# Mutating a minibinder against HypC

The target is the hydrogenase assembly protein HypC.

Target sequence: MCLGIPAKIIEVDRENGVAVVDVFGNKAEVDITLVEDVEPGDYVMVHAGAAIAKVDEEQWKESFEMWKQVLEAVNREYERLYGNQSEA

Starting binder: SAELIEKITKFLKKVLRGLVKFFKKKGKLKEGDYEKNRELVMKLIIKVIIILFTFGPDEESILSFIEENESKLDDDEEFAKFLSFVESFQ

In silico complex, binder last:
Amino acid sequence: MCLGIPAKIIEVDRENGVAVVDVFGNKAEVDITLVEDVEPGDYVMVHAGAAIAKVDEEQWKESFEMWKQVLEAVNREYERLYGNQSEA
Amino acid sequence: SAELIEKITKFLKKVLRGLVKFFKKKGKLKEGDYEKNRELVMKLIIKVIIILFTFGPDEESILSFIEENESKLDDDEEFAKFLSFVESFQ
């Protein structure tokens, strides 16, 4: 089951049970109450606004490569639109 | 699941097409600035992915979000509301 998006912990607010994570170069705040002992630099999987699993770098990269393929498919659609703009 | 990923990809492509149309109308896609225009659009696509996984606690919630918003992407007024939501999302 490949649910979730790969994220990297940037900073942790243990008092409020949240962390700021990096997702493809963008920041997001996620609930970390479902995982324990996360630190800045840790890799997590995010779903439903929460870190649902702490993962190692290899697991993170595997998920990242899947999402990279999704983003590349969307980028190809962008390229198609610009190609059509010059002529049709 | 592969099925979910395909549906997300299809939705994101439709969002992308709407972004290009909307930004061209607003003059935000400058001729000759292909790379800057790509960065703008793809950054917003990434925010949509984050939103899908923020407000969709399970597969059904993600699919419901897509279904609710997919038809809105064809209407200029509804798309402007959608984009405003995406741009304001923290």

All structures and outcomes here are computed, not measured, and real binding may differ.

## I50M

What does the binder mutation I50M do to the predicted strength of the complex?

Result: Nothing notable. Ile50, in the binder's second helix, only grazes target Ile5. The longer methionine also reaches target Ala28, but just as lightly. The starting design remains the parent, on which the next variant is built.

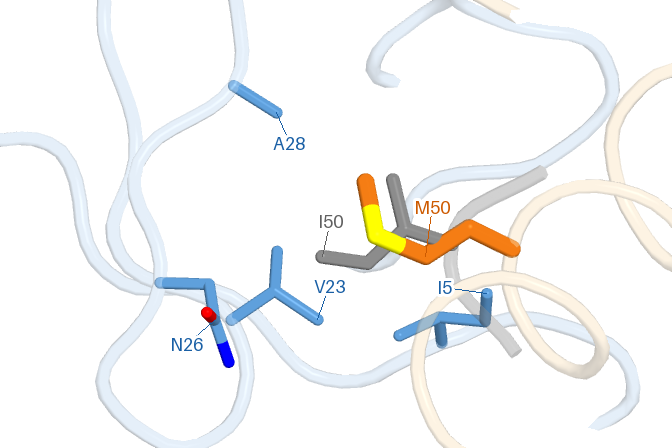
I50M near target Ile5, Val23, Asn26 and Ala28, with the old side chain gray, the new orange and the target's residues blue. The close-ups each come from a single predicted structure, whose polar contacts are dashed; the discussion ignores those that don't recur across predictions.

## N37L and M42F

After N37L and M42F, how well is this binder expected to bind?

Result: Probably about as well as before. In helix 2, Leu37 rests against target Tyr82, which asparagine only brushed. Phe42 keeps target Val74 and Asn75 but trades Leu71 for Tyr78. The added hydrophobic surface brings no clear gain, and the parent stays.

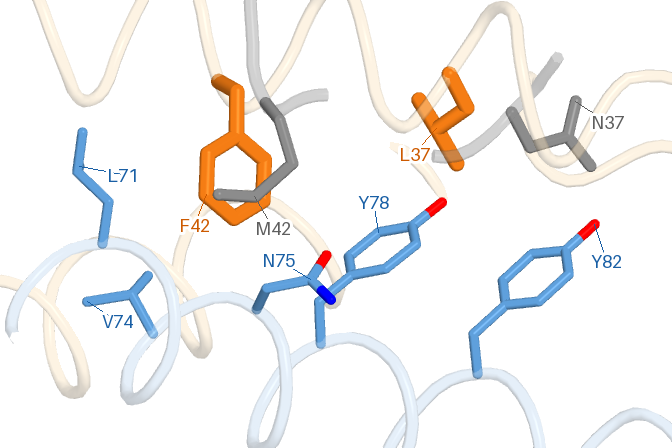
M42F and N37L with target Leu71, Val74, Asn75, Tyr78 and Tyr82.

## R38K

Good or bad for predicted binding: R38K?

Result: Neither good nor bad. Lysine preserves this helix 2 position's positive charge and its contacts with target Tyr78. It adds a hydrogen bond to target Asn75 and a salt bridge to Glu79, without evident benefit. The parent keeps arginine.

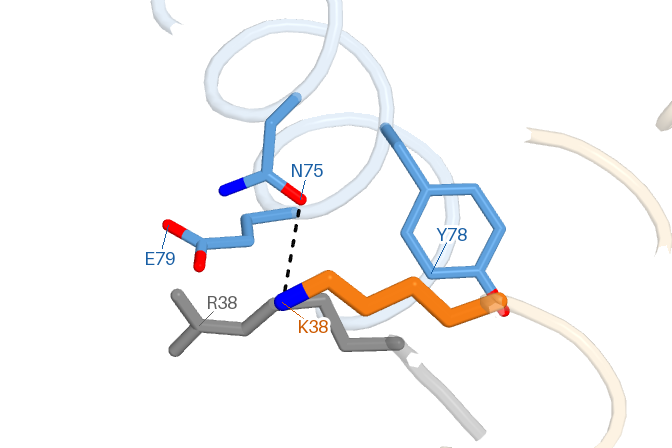
R38K with target Asn75, Tyr78 and Glu79.

## L16I and F53H

Do you think L16I and F53H push the computed affinity up or down?

Result: Neither direction, it seems. In helix 1, Ile16 meets target Val74, Glu77 and Tyr78 as leucine did. In helix 2, His53 retains target Gly4 and Trp67 and adds Leu3, Ile5 and His47, while binder Ile46 loses target Leu71. Neither mutation is kept.

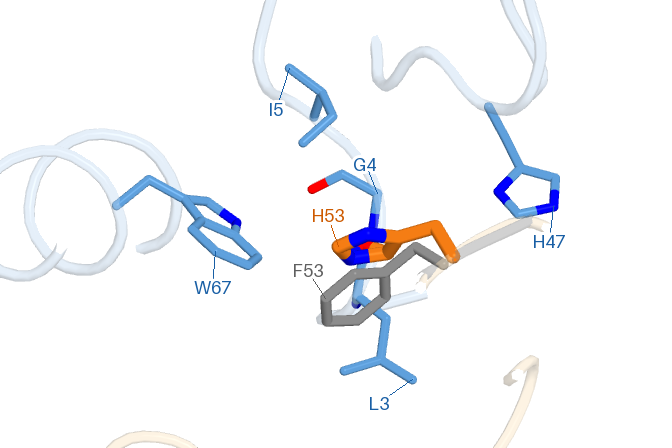
F53H with target Leu3, Gly4, Ile5, His47 and Trp67, the parent overlaid on the new pose.

## F53N

Would F53N help or hurt the modelled interaction?

Result: Neither, really. The small, polar asparagine gives up target Gly4 and Trp67 for His47. New contacts elsewhere, including binder Ile62 against target Leu3, may compensate. The parent retains Phe53.

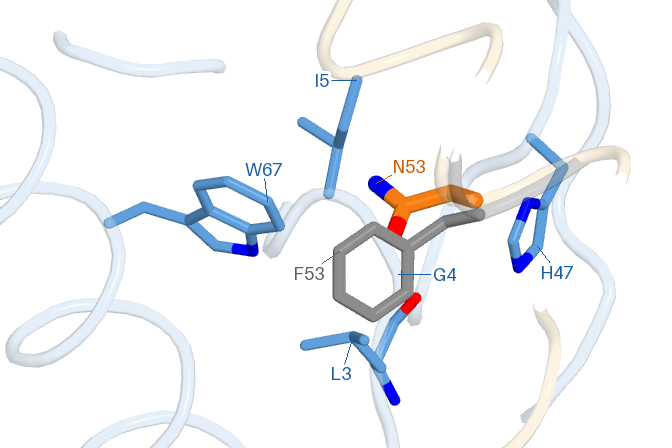
F53N with target Leu3, Gly4, Ile5, His47 and Trp67, the parent overlaid on the new pose.

## Q90E

True or false: Q90E would cost the binder some predicted binding.

Result: False; binding is expected to hold. The binder's last residue has no lasting contact with the target as glutamine or glutamate, which probably explains why the added charge matters little. The parent is unchanged.

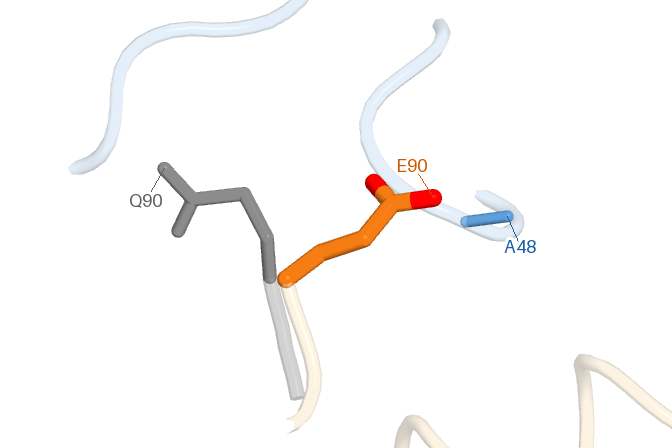
Q90E with target Ala48, the parent overlaid on the new pose.

## K24A

What does K24A do to the modelled strength of the complex?

Result: Nothing notable. Lys24, in binder helix 1, leans on target Gln85. The short alanine loses that contact, which therefore looks dispensable. The mutation is not carried forward.

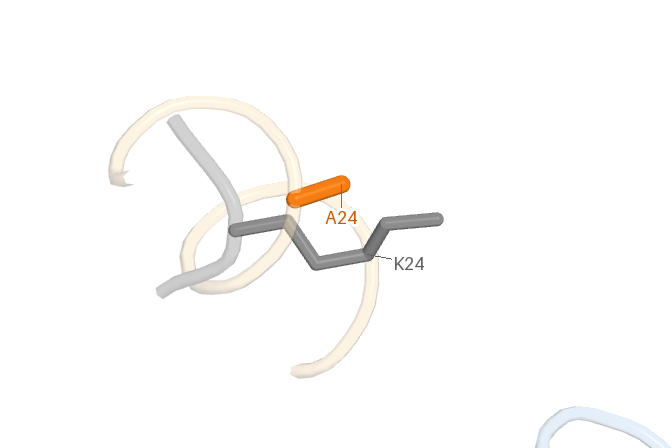
K24A, the parent overlaid on the new pose, with no target residue close enough to draw.

## L4A, I8R, V20A and Y34R

After L4A, I8R, V20A and Y34R, how well is this binder expected to bind?

Result: Probably less well than before. Binder Tyr34 lay against target Tyr78 and Tyr82, which arginine merely skims. In helix 1, Ala20 exchanges target Tyr78 and Leu81 for Tyr82, Arg8 brings a charge against hydrophobic target Met66, Trp67 and Val70, and position 4 stays out of contact. Poorer hydrophobic packing is a plausible cause, though no mutation is isolated. The parent stays.

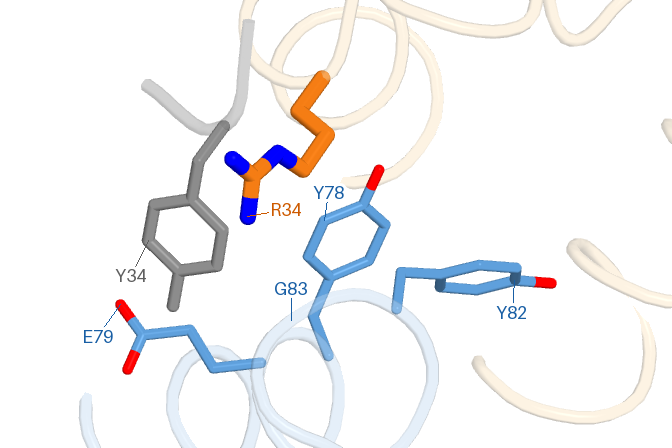
Y34R with target Tyr78, Glu79, Tyr82 and Gly83.

## I8Q and R38E

Good or bad for predicted binding: I8Q with R38E?

Result: Very bad. The variant cannot be placed reliably on the target, so its contacts are unknown. Gln8 puts a polar group where isoleucine met target Trp67, and Glu38 reverses a charge near target Glu79, possibly repelling it. Either could contribute, and both are dropped.

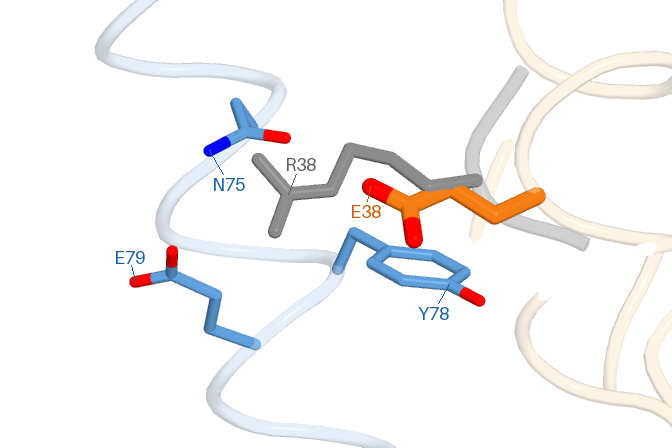
R38E with target Asn75, Tyr78 and Glu79, the variant overlaid on the parent's pose.

## G32A

In your view, does G32A push the predicted affinity up or down?

Result: Up. Neither residue at this loop position holds a target contact. Elsewhere, binder Leu29 gains packing against target Ser86 and a backbone hydrogen bond with Glu87, while binder Leu4 reaches target Leu3. Alanine, less flexible than glycine, may settle the loop in a useful shape. This variant becomes the parent.

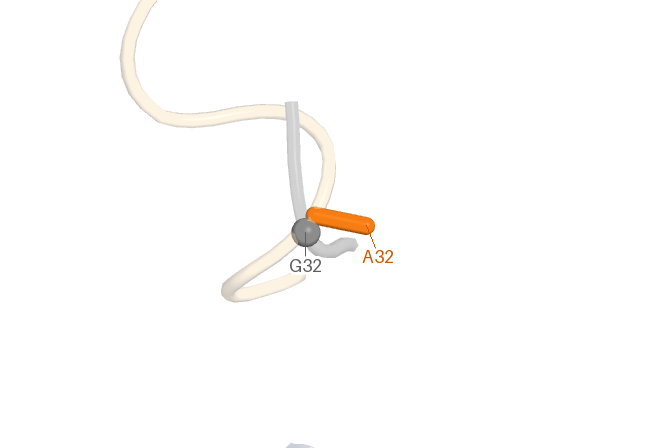
G32A, with no target residue close enough to draw.

## Y34F and I50F

Would Y34F and I50F help or hurt the modelled interaction?

Result: Neither, really. Binder Phe34 loses a backbone hydrogen bond to target Tyr82 but still lies against it and Tyr78, suggesting that the ring suffices without its hydroxyl. Binder position 50 switches from target Val23 to Ile5. The G32A parent stays.

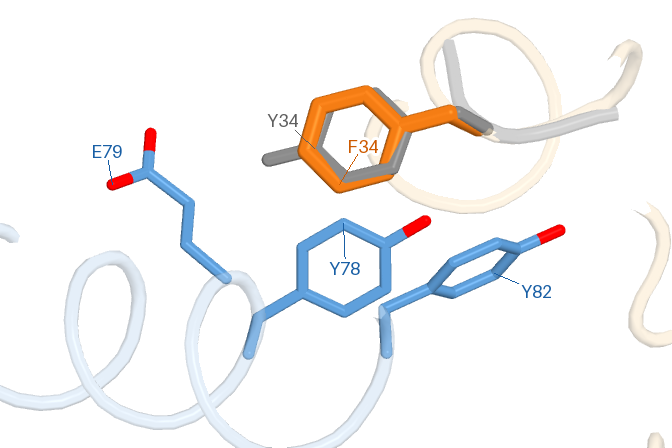
Y34F with target Tyr78, Glu79 and Tyr82, the parent overlaid on the new pose.

## I8V, L16F, L29R and R38K

True or false: I8V, L16F, L29R and R38K together would cost predicted binding.

Result: True, and the predicted loss is large. No trustworthy arrangement of the complex emerges. Val8 offers target Trp67 less surface, Phe16 may crowd target Val74 and Tyr78, and Arg29 adds charge where the binder loop met target Tyr82. R38K was tolerated alone, so suspicion falls mainly on the others. None is kept.

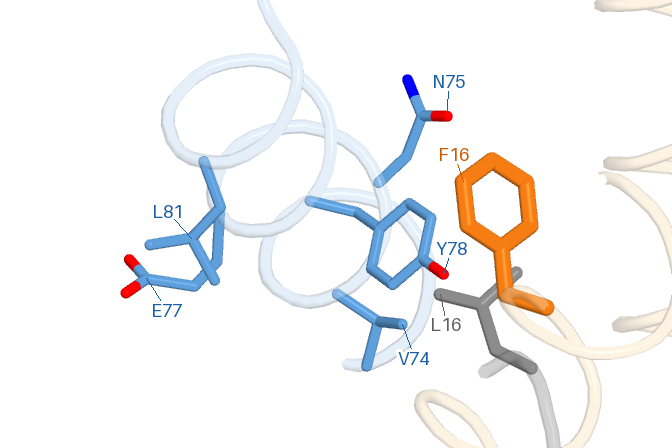
L16F with target Val74, Asn75, Glu77, Tyr78 and Leu81.

## L4A and R38Q

What do L4A and R38Q do to the computed strength of the complex?

Result: They weaken it. Binder Ala4 hardly reaches target Leu3, where leucine fitted. Binder Gln38 preserves the contacts with target Asn75 and Tyr78 but removes a positive charge near Glu79. Either change might matter, as might binder Leu29 releasing target Gln85 and Ser86. The parent stands.

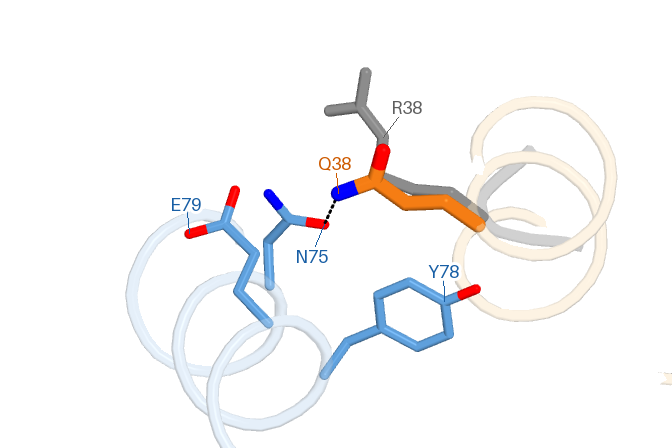
R38Q with target Asn75, Tyr78 and Glu79.

## I5M, K24R, I49L and G56F

After I5M, K24R, I49L and G56F, how well is this binder expected to bind?

Result: Probably better than before. In helix 1, Met5 keeps target Met66 and Trp67, while Arg24 remains peripheral. In helix 2, Leu49 adds target Phe24 to Trp67. Loop residue Phe56 loses glycine's backbone hydrogen bond to target His47 and only brushes Ala48. Binder Thr9 and Lys13 newly meet target Val70 and Val74, respectively. Broader packing may explain the gain, but credit belongs to the group, and all four enter the parent.

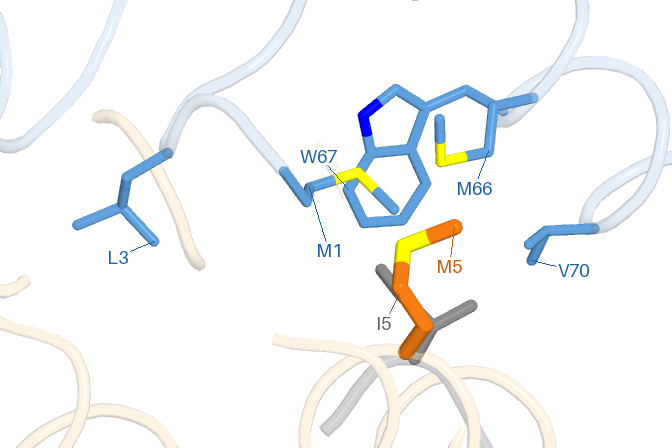
I5M with target Met1, Leu3, Met66, Trp67 and Val70.

## I46W

Good or bad for predicted binding: I46W?

Result: Bad. At this helix 2 position, isoleucine and tryptophan both sit against target Phe24 and Leu71, so the direct contacts do not explain the loss. The bulky ring may shift the binder, whose Thr9 and Leu29 lose their packing. The parent keeps Ile46.

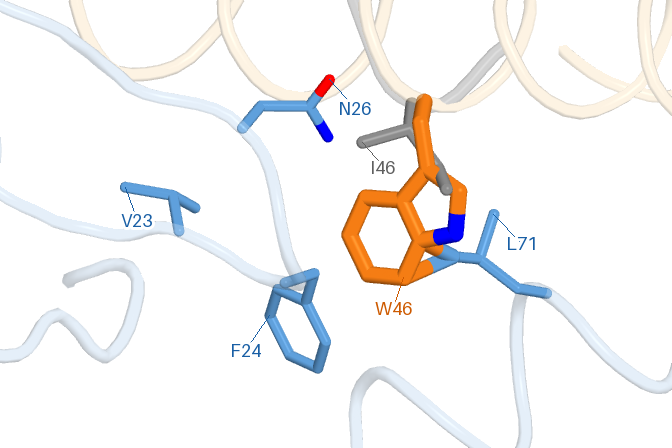
I46W with target Val23, Phe24, Asn26 and Leu71.

## L29F, E31F, M42V and I50M

Would you say L29F, E31F, M42V and I50M push the modelled affinity up or down?

Result: Sharply down. The short binder Val42 loses methionine's hold on target Leu71, Val74 and Asn75, and Met50 loses isoleucine's packing against target Val23 and Asn26. Binder Phe53's backbone hydrogen bond with target Gly49 also disappears. In the binder loop, Phe29 keeps target Tyr82 and Phe31 joins it, apparently without offsetting those losses. All four are discarded.

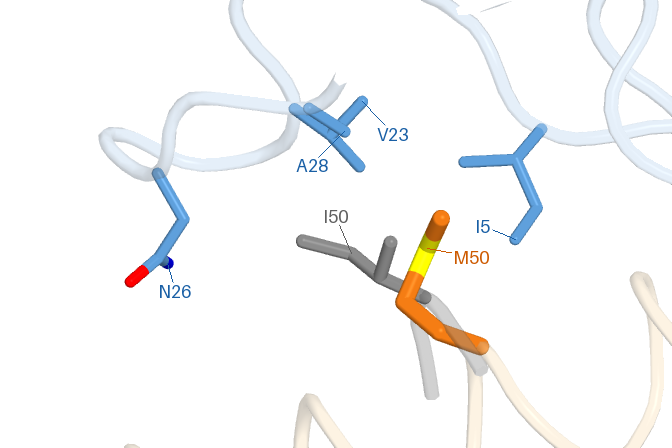
I50M with target Ile5, Val23, Asn26 and Ala28.

## I8H and K43N

Would I8H and K43N help or hurt the predicted interaction?

Result: Help. Binder His8 lies against target Trp67 as isoleucine did, and Asn43 in helix 2, like lysine, only skims target Asn26. Binder Ile46 gains target Asn26, but other contacts vanish. Histidine's ring may suit tryptophan, though the contacts offer no clear explanation. Both mutations join the parent.

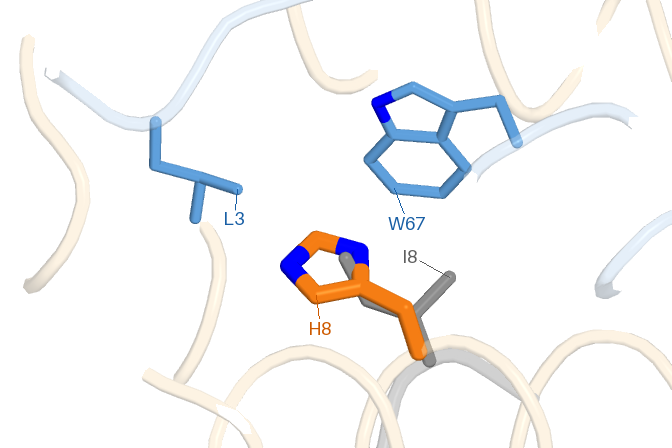
I8H with target Leu3 and Trp67.

## K28H, L29F, E31P and E59D

True or false: K28H, L29F, E31P and E59D would cost predicted binding.

Result: True; much is lost in the prediction. In the binder loop, position 28 stays out of contact, Phe29 keeps target Tyr82 but loses a backbone hydrogen bond to it, and the rigid Pro31 may distort the backbone. In helix 3, the shorter Asp59 scarcely reaches target Leu3, where glutamate rested. Binder Phe53 again loses its bond to target Gly49. The cause cannot be isolated, and the parent stays.

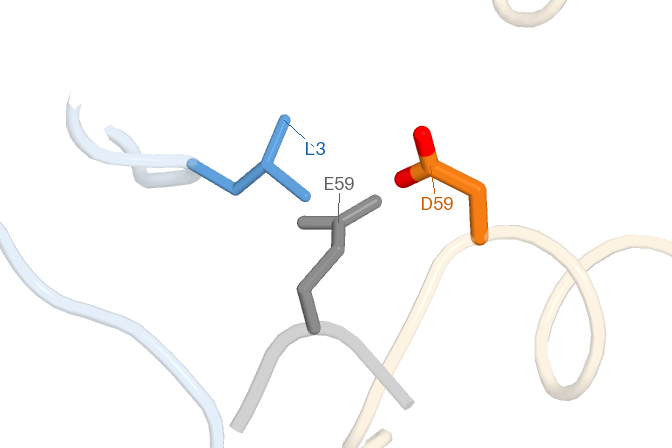
E59D with target Leu3, the parent overlaid on the new pose.

## What HypC wants from a binder

The best design carries I5M, I8H, K24R, G32A, K43N, I49L and G56F, and is predicted to be far better than the start.

Final binder: SAELMEKHTKFLKKVLRGLVKFFRKKGKLKEADYEKNRELVMNLIIKVLIILFTFFPDEESILSFIEENESKLDDDEEFAKFLSFVESFQ

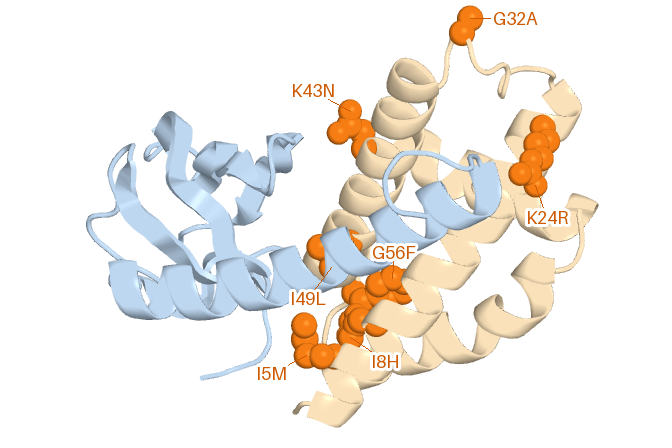
The final complex, with the target pale blue, the binder pale orange and side chains that differ from the start as orange spheres.

The predictions favor a largely hydrophobic face along the target's helical stretch from Met66 to Tyr82. Binder Met5, His8 and Leu49 cover target Trp67. Medium-sized nonpolar side chains at binder positions 16, 20, 42, 45 and 46 cover target Leu71, Val74, Tyr78 and Leu81. An aromatic ring at 34 suits target Tyr78 and Tyr82, while positive residues at 17 and 38 complement target Glu77 and Glu79. Binder Phe53 and Thr54 form backbone bonds with target Gly49, though side chains at 50 and 53 look adaptable. In the loop, alanine is favored over glycine at 32.

The clearest thing to avoid is tryptophan at 46. On the weaker evidence of combined mutations, the predictions also disfavor shrinking positions 4, 20 or 42, placing arginine at 8 or 34, removing the positive charge at 38, and replacing Leu29.